# Side-chain swaps in a nanobody against a bacterial DUF1653 domain

The nanobody covered a surface of a bacterial DUF1653 domain-containing protein made up of the N-terminal segment, a short helix with the loop after it, and neighbouring strands. All structures and binding effects described here were inferred by computation, not observed.

Target sequence: MHLPPGRYKHFKGNYYQVIGVAKHSETEEPLVVYRSEKDNSLWVRPLAMFTEQVEVNNQLISRFTYLGQDNLSEGI

Starting nanobody: QVQLQESGGGLEQAGDSLRLSCAASGLTEYIYNDGWFRQAPGKEREFVAYINGVSGSTYYTNSVKGRFTISRDNAKNTVYLQMNSLKPEDTAVYYCARAPVGYDNTNSAGYAYWGQGTQVTVSS

Computed backbone of the complex, before any changes:
């Protein structure tokens, strides 16, 4: 099973590109690897936290909302 | 293809309990969440409960909180809805559904796969 690859919107409004899911080499915990579109920084977060819901204004929304995949990049 | 099949619906008295099952078959390409929705006659389909496929975290609509429990048995690829303290207002066709993560899990539009539904009728 895969995390959908592509662009995600964080519930605070910033945009990220998911690169993939890696395993922590010692614990085997799955970690999402993603890049900020704002400053190009590279981040990791546990898969469970990445895929969770958050409460905003008494509504439950995704922490990261999937926006789709753009395959126009050179994915060699 | 993912296929979902509900079972366990029936006619109950108010105050009774009932457990619905949703057997899933087929391959899922992506990580998913599972949910239950219901539709009463003449009403729109409404969210009941979901379970996160990674963490197992659950969420319930207010009218069922404390009475209904969603759970999953990964070995059987089956999702359950335990319905306790049933009320006539719980009468509906109940649907299980599955969605990739990254969608609004309380909105039916985010779910890609649906069962055919099972009728639950609660008499007073």
């Amino acid at each position: 099973m895969h995390l959908p690859p592509g662009r995600y919107k964080h519930f605070k409004g910033n945009y990220y590109q998911v690169i993939g899911v890696a395993k922590h080499s010692e614990t085997e915990e799955p970690l999402v690897v993603y890049r900020s579109e704002k400053d190009n920084s590279l981040w990791v977060r546990p898969l469970a936290m990445f895929t969770e819901q958050v409460e905003v204004n008494n509504q439950l929304i995704s922490r990261f909302t999937y926006l789709g995949q753009d395959n126009l990049s050179e994915g060699i | 293809q993912v296929q979902l099949q509900e079972s366990g619906g029936g006619l109950e008295q108010a105050g009774d309990s009932l457990r619905l099952s949703c057997a899933a078959s087929g391959l899922t390409e992506y990580i998913y969440n599972d949910g239950w929705f219901r539709q009463a006659p003449g009403k729109e389909r409404e969210f009941v409960a979901y379970i996160n496929g990674v963490s197992g975290s659950t969420y319930y609509t207010n009218s069922v909180k404390g009475r209904f429990t969603i759970s999953r048995d990964n070995a059987k690829n089956t999702v359950y809805l335990q319905m306790n303290s049933l009320k006539p207002e719980d009468t509906a066709v109940y649907y299980c559904a599955r969605a990739p993560v990254g969608y609004d899990n309380t909105n039916s539009a985010g779910y890609a796969y649906w069962g055919q539904g099972t009728q639950v009728t609660v008499s007073s």

Numbering runs sequentially along each chain, not by an antibody scheme. Initially, CDR1 lay along target Met1 to Pro5, CDR2 met target Leu47, Ala48, Thr51 to Gln53 and Leu60, and CDR3 reached target Thr51, Ser62 and Tyr66. Each variant was compared with the parent sequence, the best design at that point. All swaps were in the binder.

## A99P/T106S

Carrying A99P/T106S, the binder was predicted to bind less well than the parent sequence, which was kept. Neither CDR3 residue had held a steady target contact, and the variant could not be placed reliably. Lost contacts offered no explanation, although proline may have constrained the loop.

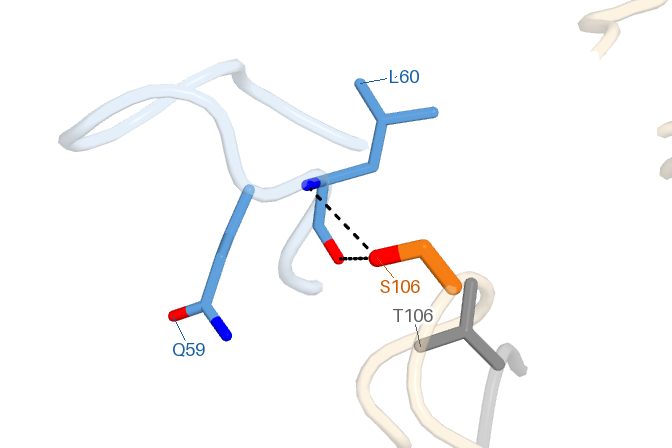
The T106S swap is shown with target Gln59 and Leu60, with the old side chain gray, the new one orange and target residues blue. Only one of the repeated predictions is pictured each time, with dashes for its possible hydrogen bonds; the discussion ignores those that don't recur across predictions.

## Y30W/S57T

Predicted affinity declined with Y30W/S57T, and the pair was dropped. In CDR1, Tyr30 had rested against target His2, Leu3, Pro4 and Pro5, while Ser57 in CDR2 had hydrogen-bonded to target Glu52. The variant's binding mode was uncertain. A larger ring or an added methyl group could have disturbed either fit.

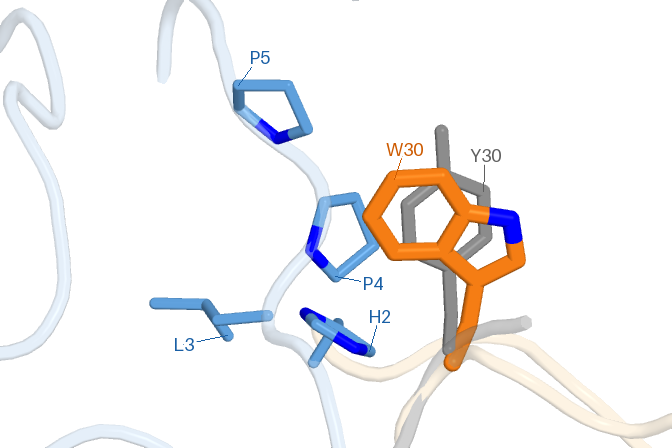
Y30W is shown with target His2, Leu3, Pro4 and Pro5.

## T28S/S55R

When T28S/S55R was examined, modelled binding was diminished, so the parent sequence stood. Thr28 in CDR1 had only grazed target Met1, whereas Ser55 in CDR2 had hydrogen-bonded to target Glu52. No dependable complex emerged. Arginine complements glutamate in charge, but may have been too long to replace a close serine contact.

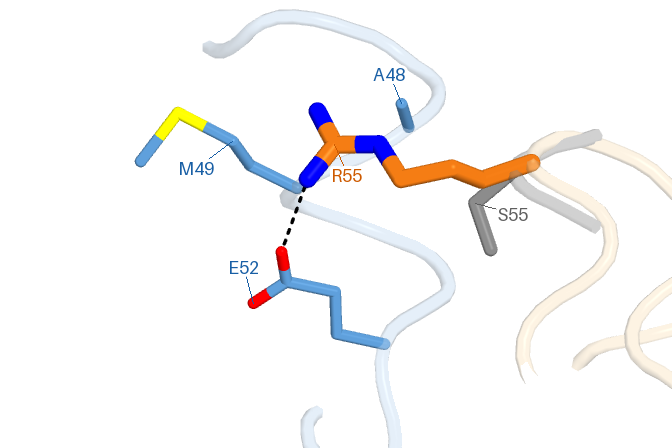
S55R is shown with target Ala48, Met49 and Glu52.

## E29Y/G102S

E29Y/G102S left the binder's predicted potency about the same and was not adopted. In CDR1, Tyr29 lay against target His2 in place of the backbone hydrogen bond made by Glu29. In CDR3, Ser102 kept glycine's backbone bond with target Tyr66, touched target Tyr8 and hydrogen-bonded to the backbone of target Phe64. Gains and losses may have cancelled.

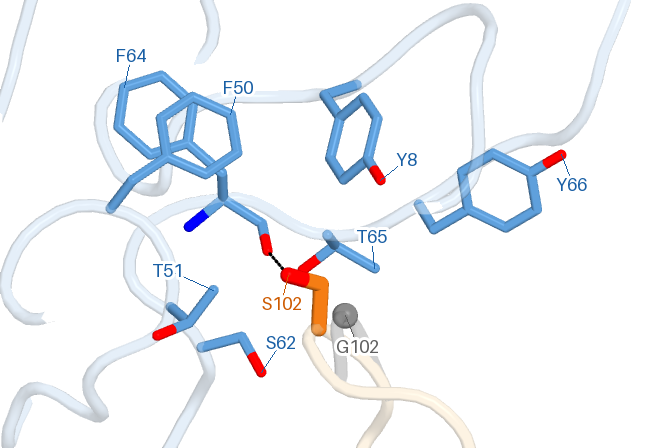
G102S is shown with target Tyr8, Phe50, Thr51, Ser62, Phe64, Thr65 and Tyr66.

## P100L/Y103K

With P100L/Y103K in CDR3, the binder was predicted to bind better, and this variant became the parent sequence. Pro100 had scarcely reached target Pro4, but Leu100 packed against both Pro4 and Tyr66. Lys103 kept the backbone bond to target Ser62 while giving up tyrosine's contact with Tyr66. Binder Val101 also gained Pro4, although binder Tyr30 and Tyr32 lost target Leu3 and Met1, respectively. Better nonpolar coverage of Pro4 plausibly helped, but neither swap was tested alone.

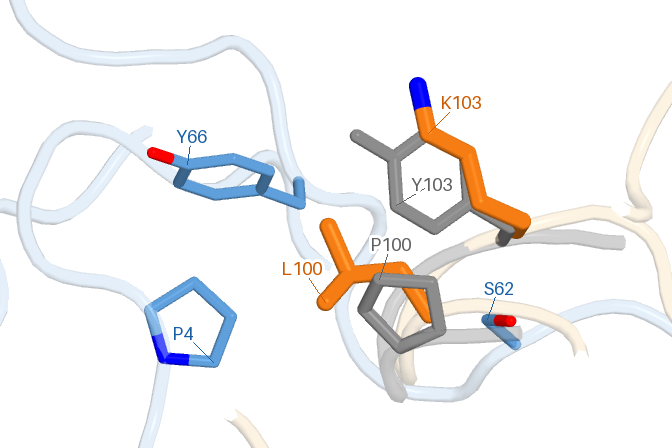
P100L and Y103K are shown with target Pro4, Ser62 and Tyr66.

## Y59T/G102H

Computed affinity fell sharply with Y59T/G102H, and the pair was discarded. Tyr59 in CDR2 had hydrogen-bonded to target Glu52 and leaned on Leu60, and Gly102 had paired with the backbone of target Tyr66. The variant had no trustworthy placement. Threonine may have lacked tyrosine's reach, or histidine may have crowded the backbone pairing.

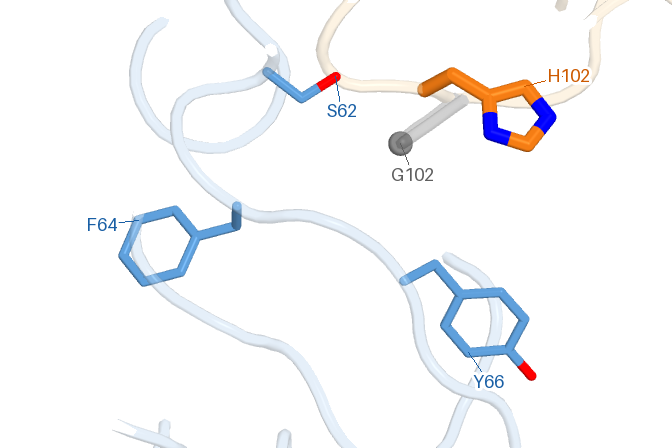
G102H, laid onto the earlier design's pose, is shown with target Ser62, Phe64 and Tyr66.

## D104S/N105A

The CDR3 pair D104S/N105A enhanced predicted binding and was carried forward. Position 104 had no lasting target contact before or after. Ala105 settled against target Gln53, which Asn105 had only brushed, and binder Tyr59 moved its hydrogen bond from target Glu52 to the Gln53 backbone. Smaller side chains may have let the loop approach more closely.

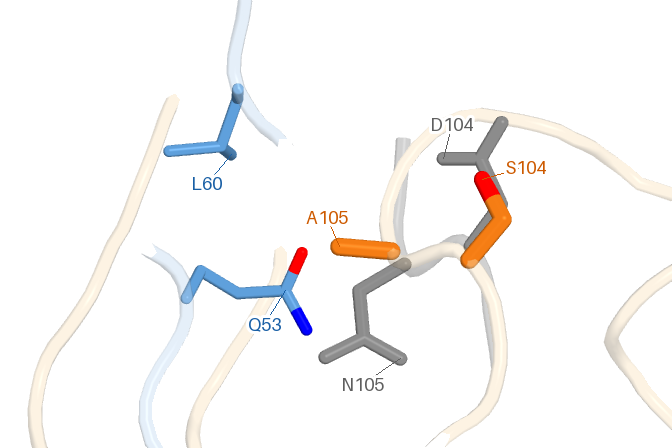
D104S and N105A are shown with target Gln53 and Leu60.

## Y59T/T106Y

Y59T/T106Y rendered the binder far less potent in the prediction and was set aside. Thr59 still touched target Leu60 but lost tyrosine's packing and hydrogen bond with target Gln53. Tyr106, like threonine, hardly met Leu60. New backbone bonds from binder Lys103 and Ala105 to Gln53 did not compensate. Both variants containing Y59T fared very poorly, suggesting a need for a large residue there, though each included another swap.

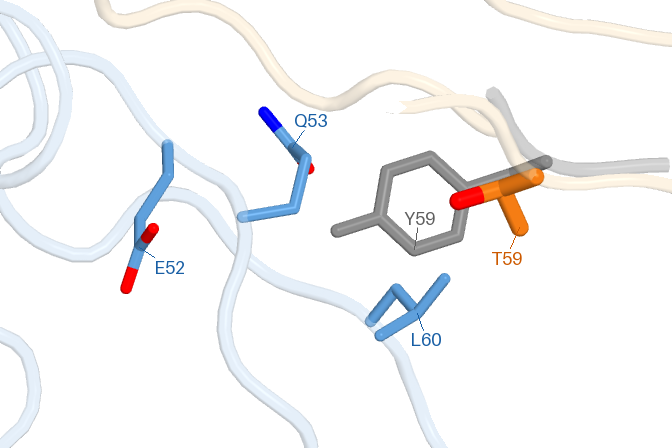
Y59T is shown with target Glu52, Gln53 and Leu60.

## V54N/G102A

Carrying V54N/G102A, the binder was much impaired in modelled binding, and the parent sequence remained. Val54 in CDR2 had sat against the target helix at Leu47, Ala48 and Thr51, and Gly102 had bonded to the Tyr66 backbone. The variant's position was unresolved. A polar amide probably suited this largely nonpolar patch poorly. Alanine may have contributed, but size alone seemed an unlikely cause, since serine had been accommodated at 102.

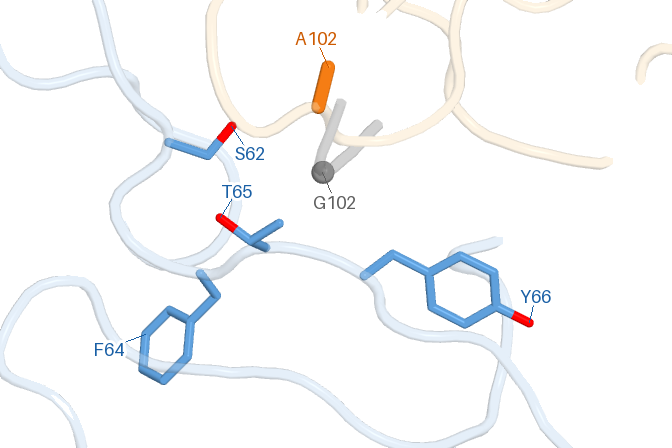
G102A is shown with target Ser62, Phe64, Thr65 and Tyr66.

## I31Y/G53W

Predicted affinity rose greatly with I31Y/G53W, which became the new parent sequence. Tyr31 in CDR1 preserved isoleucine's contacts with target Met1, His2 and Leu47, including the backbone bond with His2. Trp53 in CDR2 packed against Met1, where glycine had made no steady contact. Target Gln53 lost its contacts with binder Tyr59 but gained bonds to the backbones of binder Lys103 and Ala105. Enclosing the flexible, nonpolar methionine with aromatic rings may explain the gain, though the swaps were not separated.

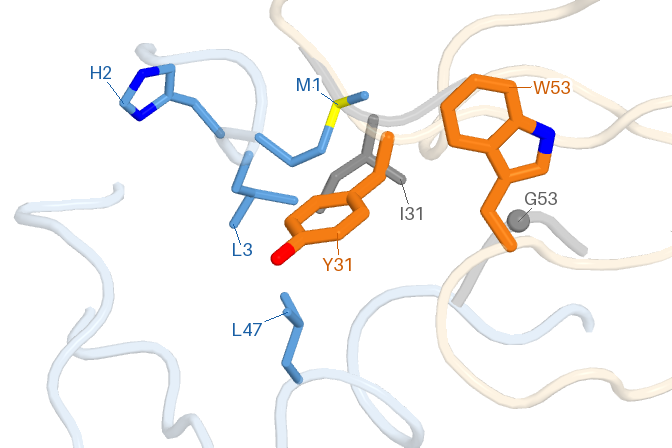
I31Y and G53W are shown with target Met1, His2, Leu3 and Leu47.

## Y59W/S108A

Computed binding was essentially unaffected by Y59W/S108A, and the parent sequence was retained. Trp59 lay on target Leu60 as tyrosine had, and position 108 in CDR3 made no steady contact in either form. Either aromatic ring appeared adequate to cover the leucine.

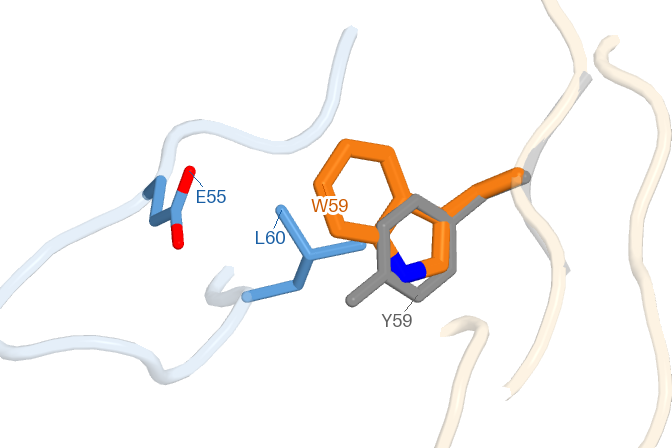
Y59W is shown with target Glu55 and Leu60.

## Y31M/A105E

Y31M/A105E made the binder far weaker by prediction and was not kept. Met31 retained tyrosine's contacts and added target Leu3. Glu105 hydrogen-bonded to target Ser62 but lost alanine's packing and backbone bond with target Gln53. Binder Lys103 also lost its Gln53 bond, and binder Thr106 left target Leu60. New contacts from binder Tyr32 to Met1 and Tyr50 to Gln53 did not offset this. The larger, charged residue may have displaced CDR3.

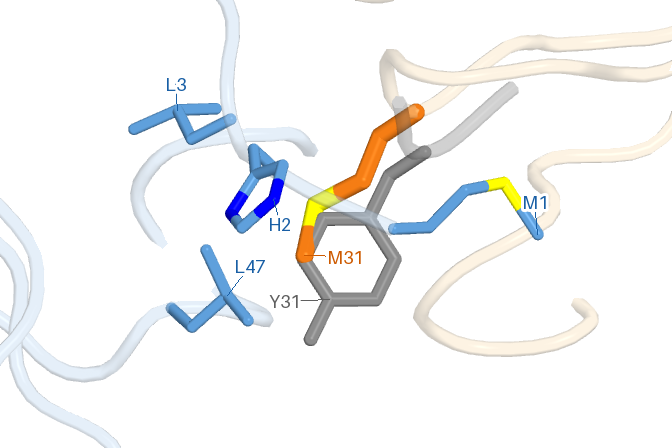
Y31M is shown with target Met1, His2, Leu3 and Leu47.

## Y31F/A105S

With Y31F/A105S, expected binding was greatly impaired, so the parent sequence stayed. Phe31 kept tyrosine's contacts and added target Leu3. Ser105 hydrogen-bonded to target Gln53 in place of alanine's packing and backbone bond, and the backbone of binder Lys103 switched from Gln53 to target Ser62. Both replacements of Ala105 thus coincided with loss of the paired backbone bonds. Both variants also removed the Tyr31 hydroxyl, so the cause remained ambiguous.

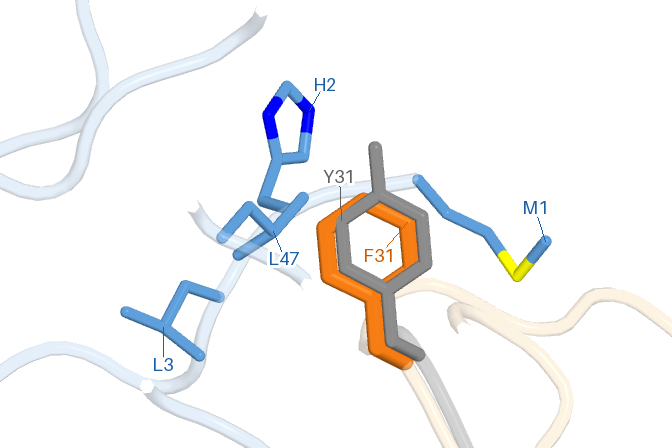
Y31F is shown with target Met1, His2, Leu3 and Leu47.

## V101P/K103F

Modelled affinity declined with V101P/K103F, and the pair was dropped. Pro101 touched target Leu3 and Pro4 but lost valine's contact with Thr51. Phe103 kept the backbone bond to target Gln53 and added packing on Tyr66. Elsewhere, binder Tyr30 traded target Pro5 for Leu3, binder Val54 lost Thr51, and binder Leu100 lost Pro4. Poorer coverage of Thr51 and Pro4 may have outweighed the added ring contact.

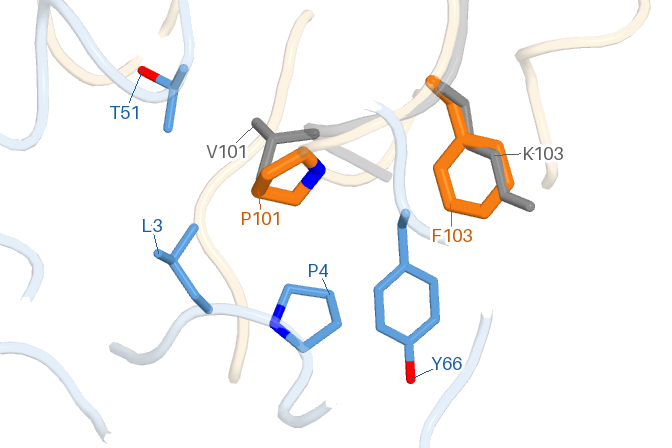
V101P and K103F are shown with target Leu3, Pro4, Thr51 and Tyr66.

## V101D/S104R

V101D/S104R strongly diminished predicted binding and was not adopted. Val101 had bridged target Pro4 and Thr51, while Ser104 had only skimmed target Gln53. No reliable arrangement was found for the variant. Burying aspartate in valine's place would probably be costly, although arginine's bulk could also have interfered.

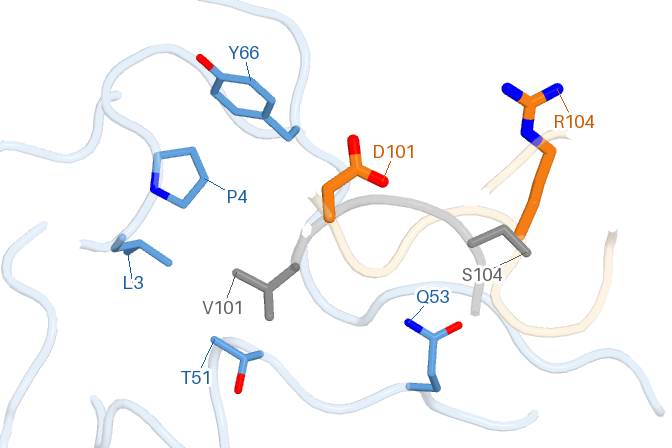
V101D and S104R, laid onto the earlier design's pose, are shown with target Leu3, Pro4, Thr51, Gln53 and Tyr66.

## E29P/S55H

E29P/S55H rendered the binder much less potent in the model, leaving the parent sequence in place. Glu29 had shared a backbone hydrogen bond with target His2, and Ser55 had bonded to target Glu52. The variant could not be positioned with confidence. Proline lacks a backbone NH and may have disrupted the pairing, while histidine, like arginine earlier, may have been too large at 55.

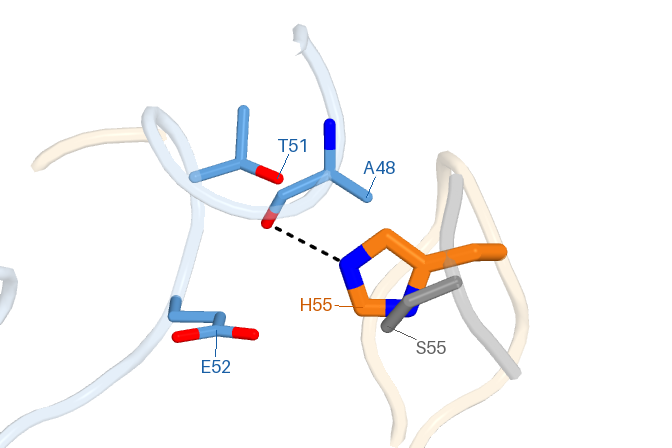
S55H is shown with target Ala48, Thr51 and Glu52.

## The resulting design

The best design overall combined I31Y/G53W/P100L/Y103K/D104S/N105A. Its interface was modelled with confidence, and it was predicted to bind far better than the starting nanobody.

Final nanobody: QVQLQESGGGLEQAGDSLRLSCAASGLTEYYYNDGWFRQAPGKEREFVAYINWVSGSTYYTNSVKGRFTISRDNAKNTVYLQMNSLKPEDTAVYYCARALVGKSATNSAGYAYWGQGTQVTVSS

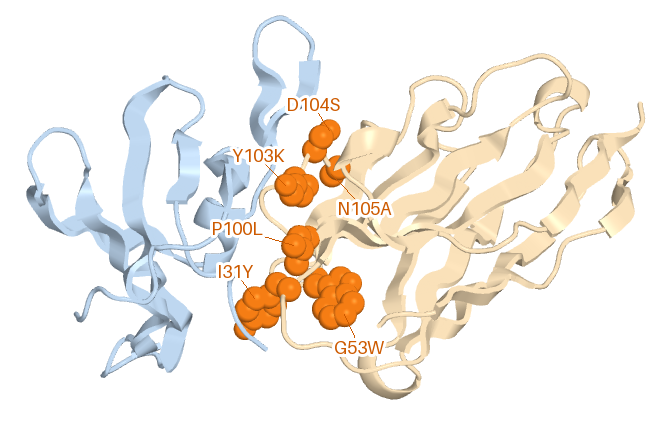
The whole final complex is shown with the target pale blue, the binder pale orange and side chains that differ from the start as orange spheres.

## What the predictions favored

The predictions favored aromatic and aliphatic cover for the target's N-terminus and helix: binder Tyr31 and Trp53 at Met1, Tyr30 along His2 to Pro5, Leu100 and Val101 at Pro4, and Val54 at Leu47, Ala48 and Thr51. Tyrosine or tryptophan at binder position 59 suited target Leu60.

Polar recognition relied on small residues and the backbone. Binder Ser55 and Ser57 bonded to target Glu52, and binder Asn52 to Thr51. Backbone bonds joined binder residues 29 and 31 to target His2, Gly102 to Tyr66, and Lys103 and the compact Ala105 to Gln53.

Because swaps came in pairs, individual cautions remained inferences. The predictions disfavored variants with polar or charged residues at 54, 101 or 105, bulky ones at 55, histidine or alanine at 102, threonine at 59, replacements of Tyr31, or proline at 29, 99 or 101. Added contacts seemed of little value when existing packing or backbone bonds were given up for them.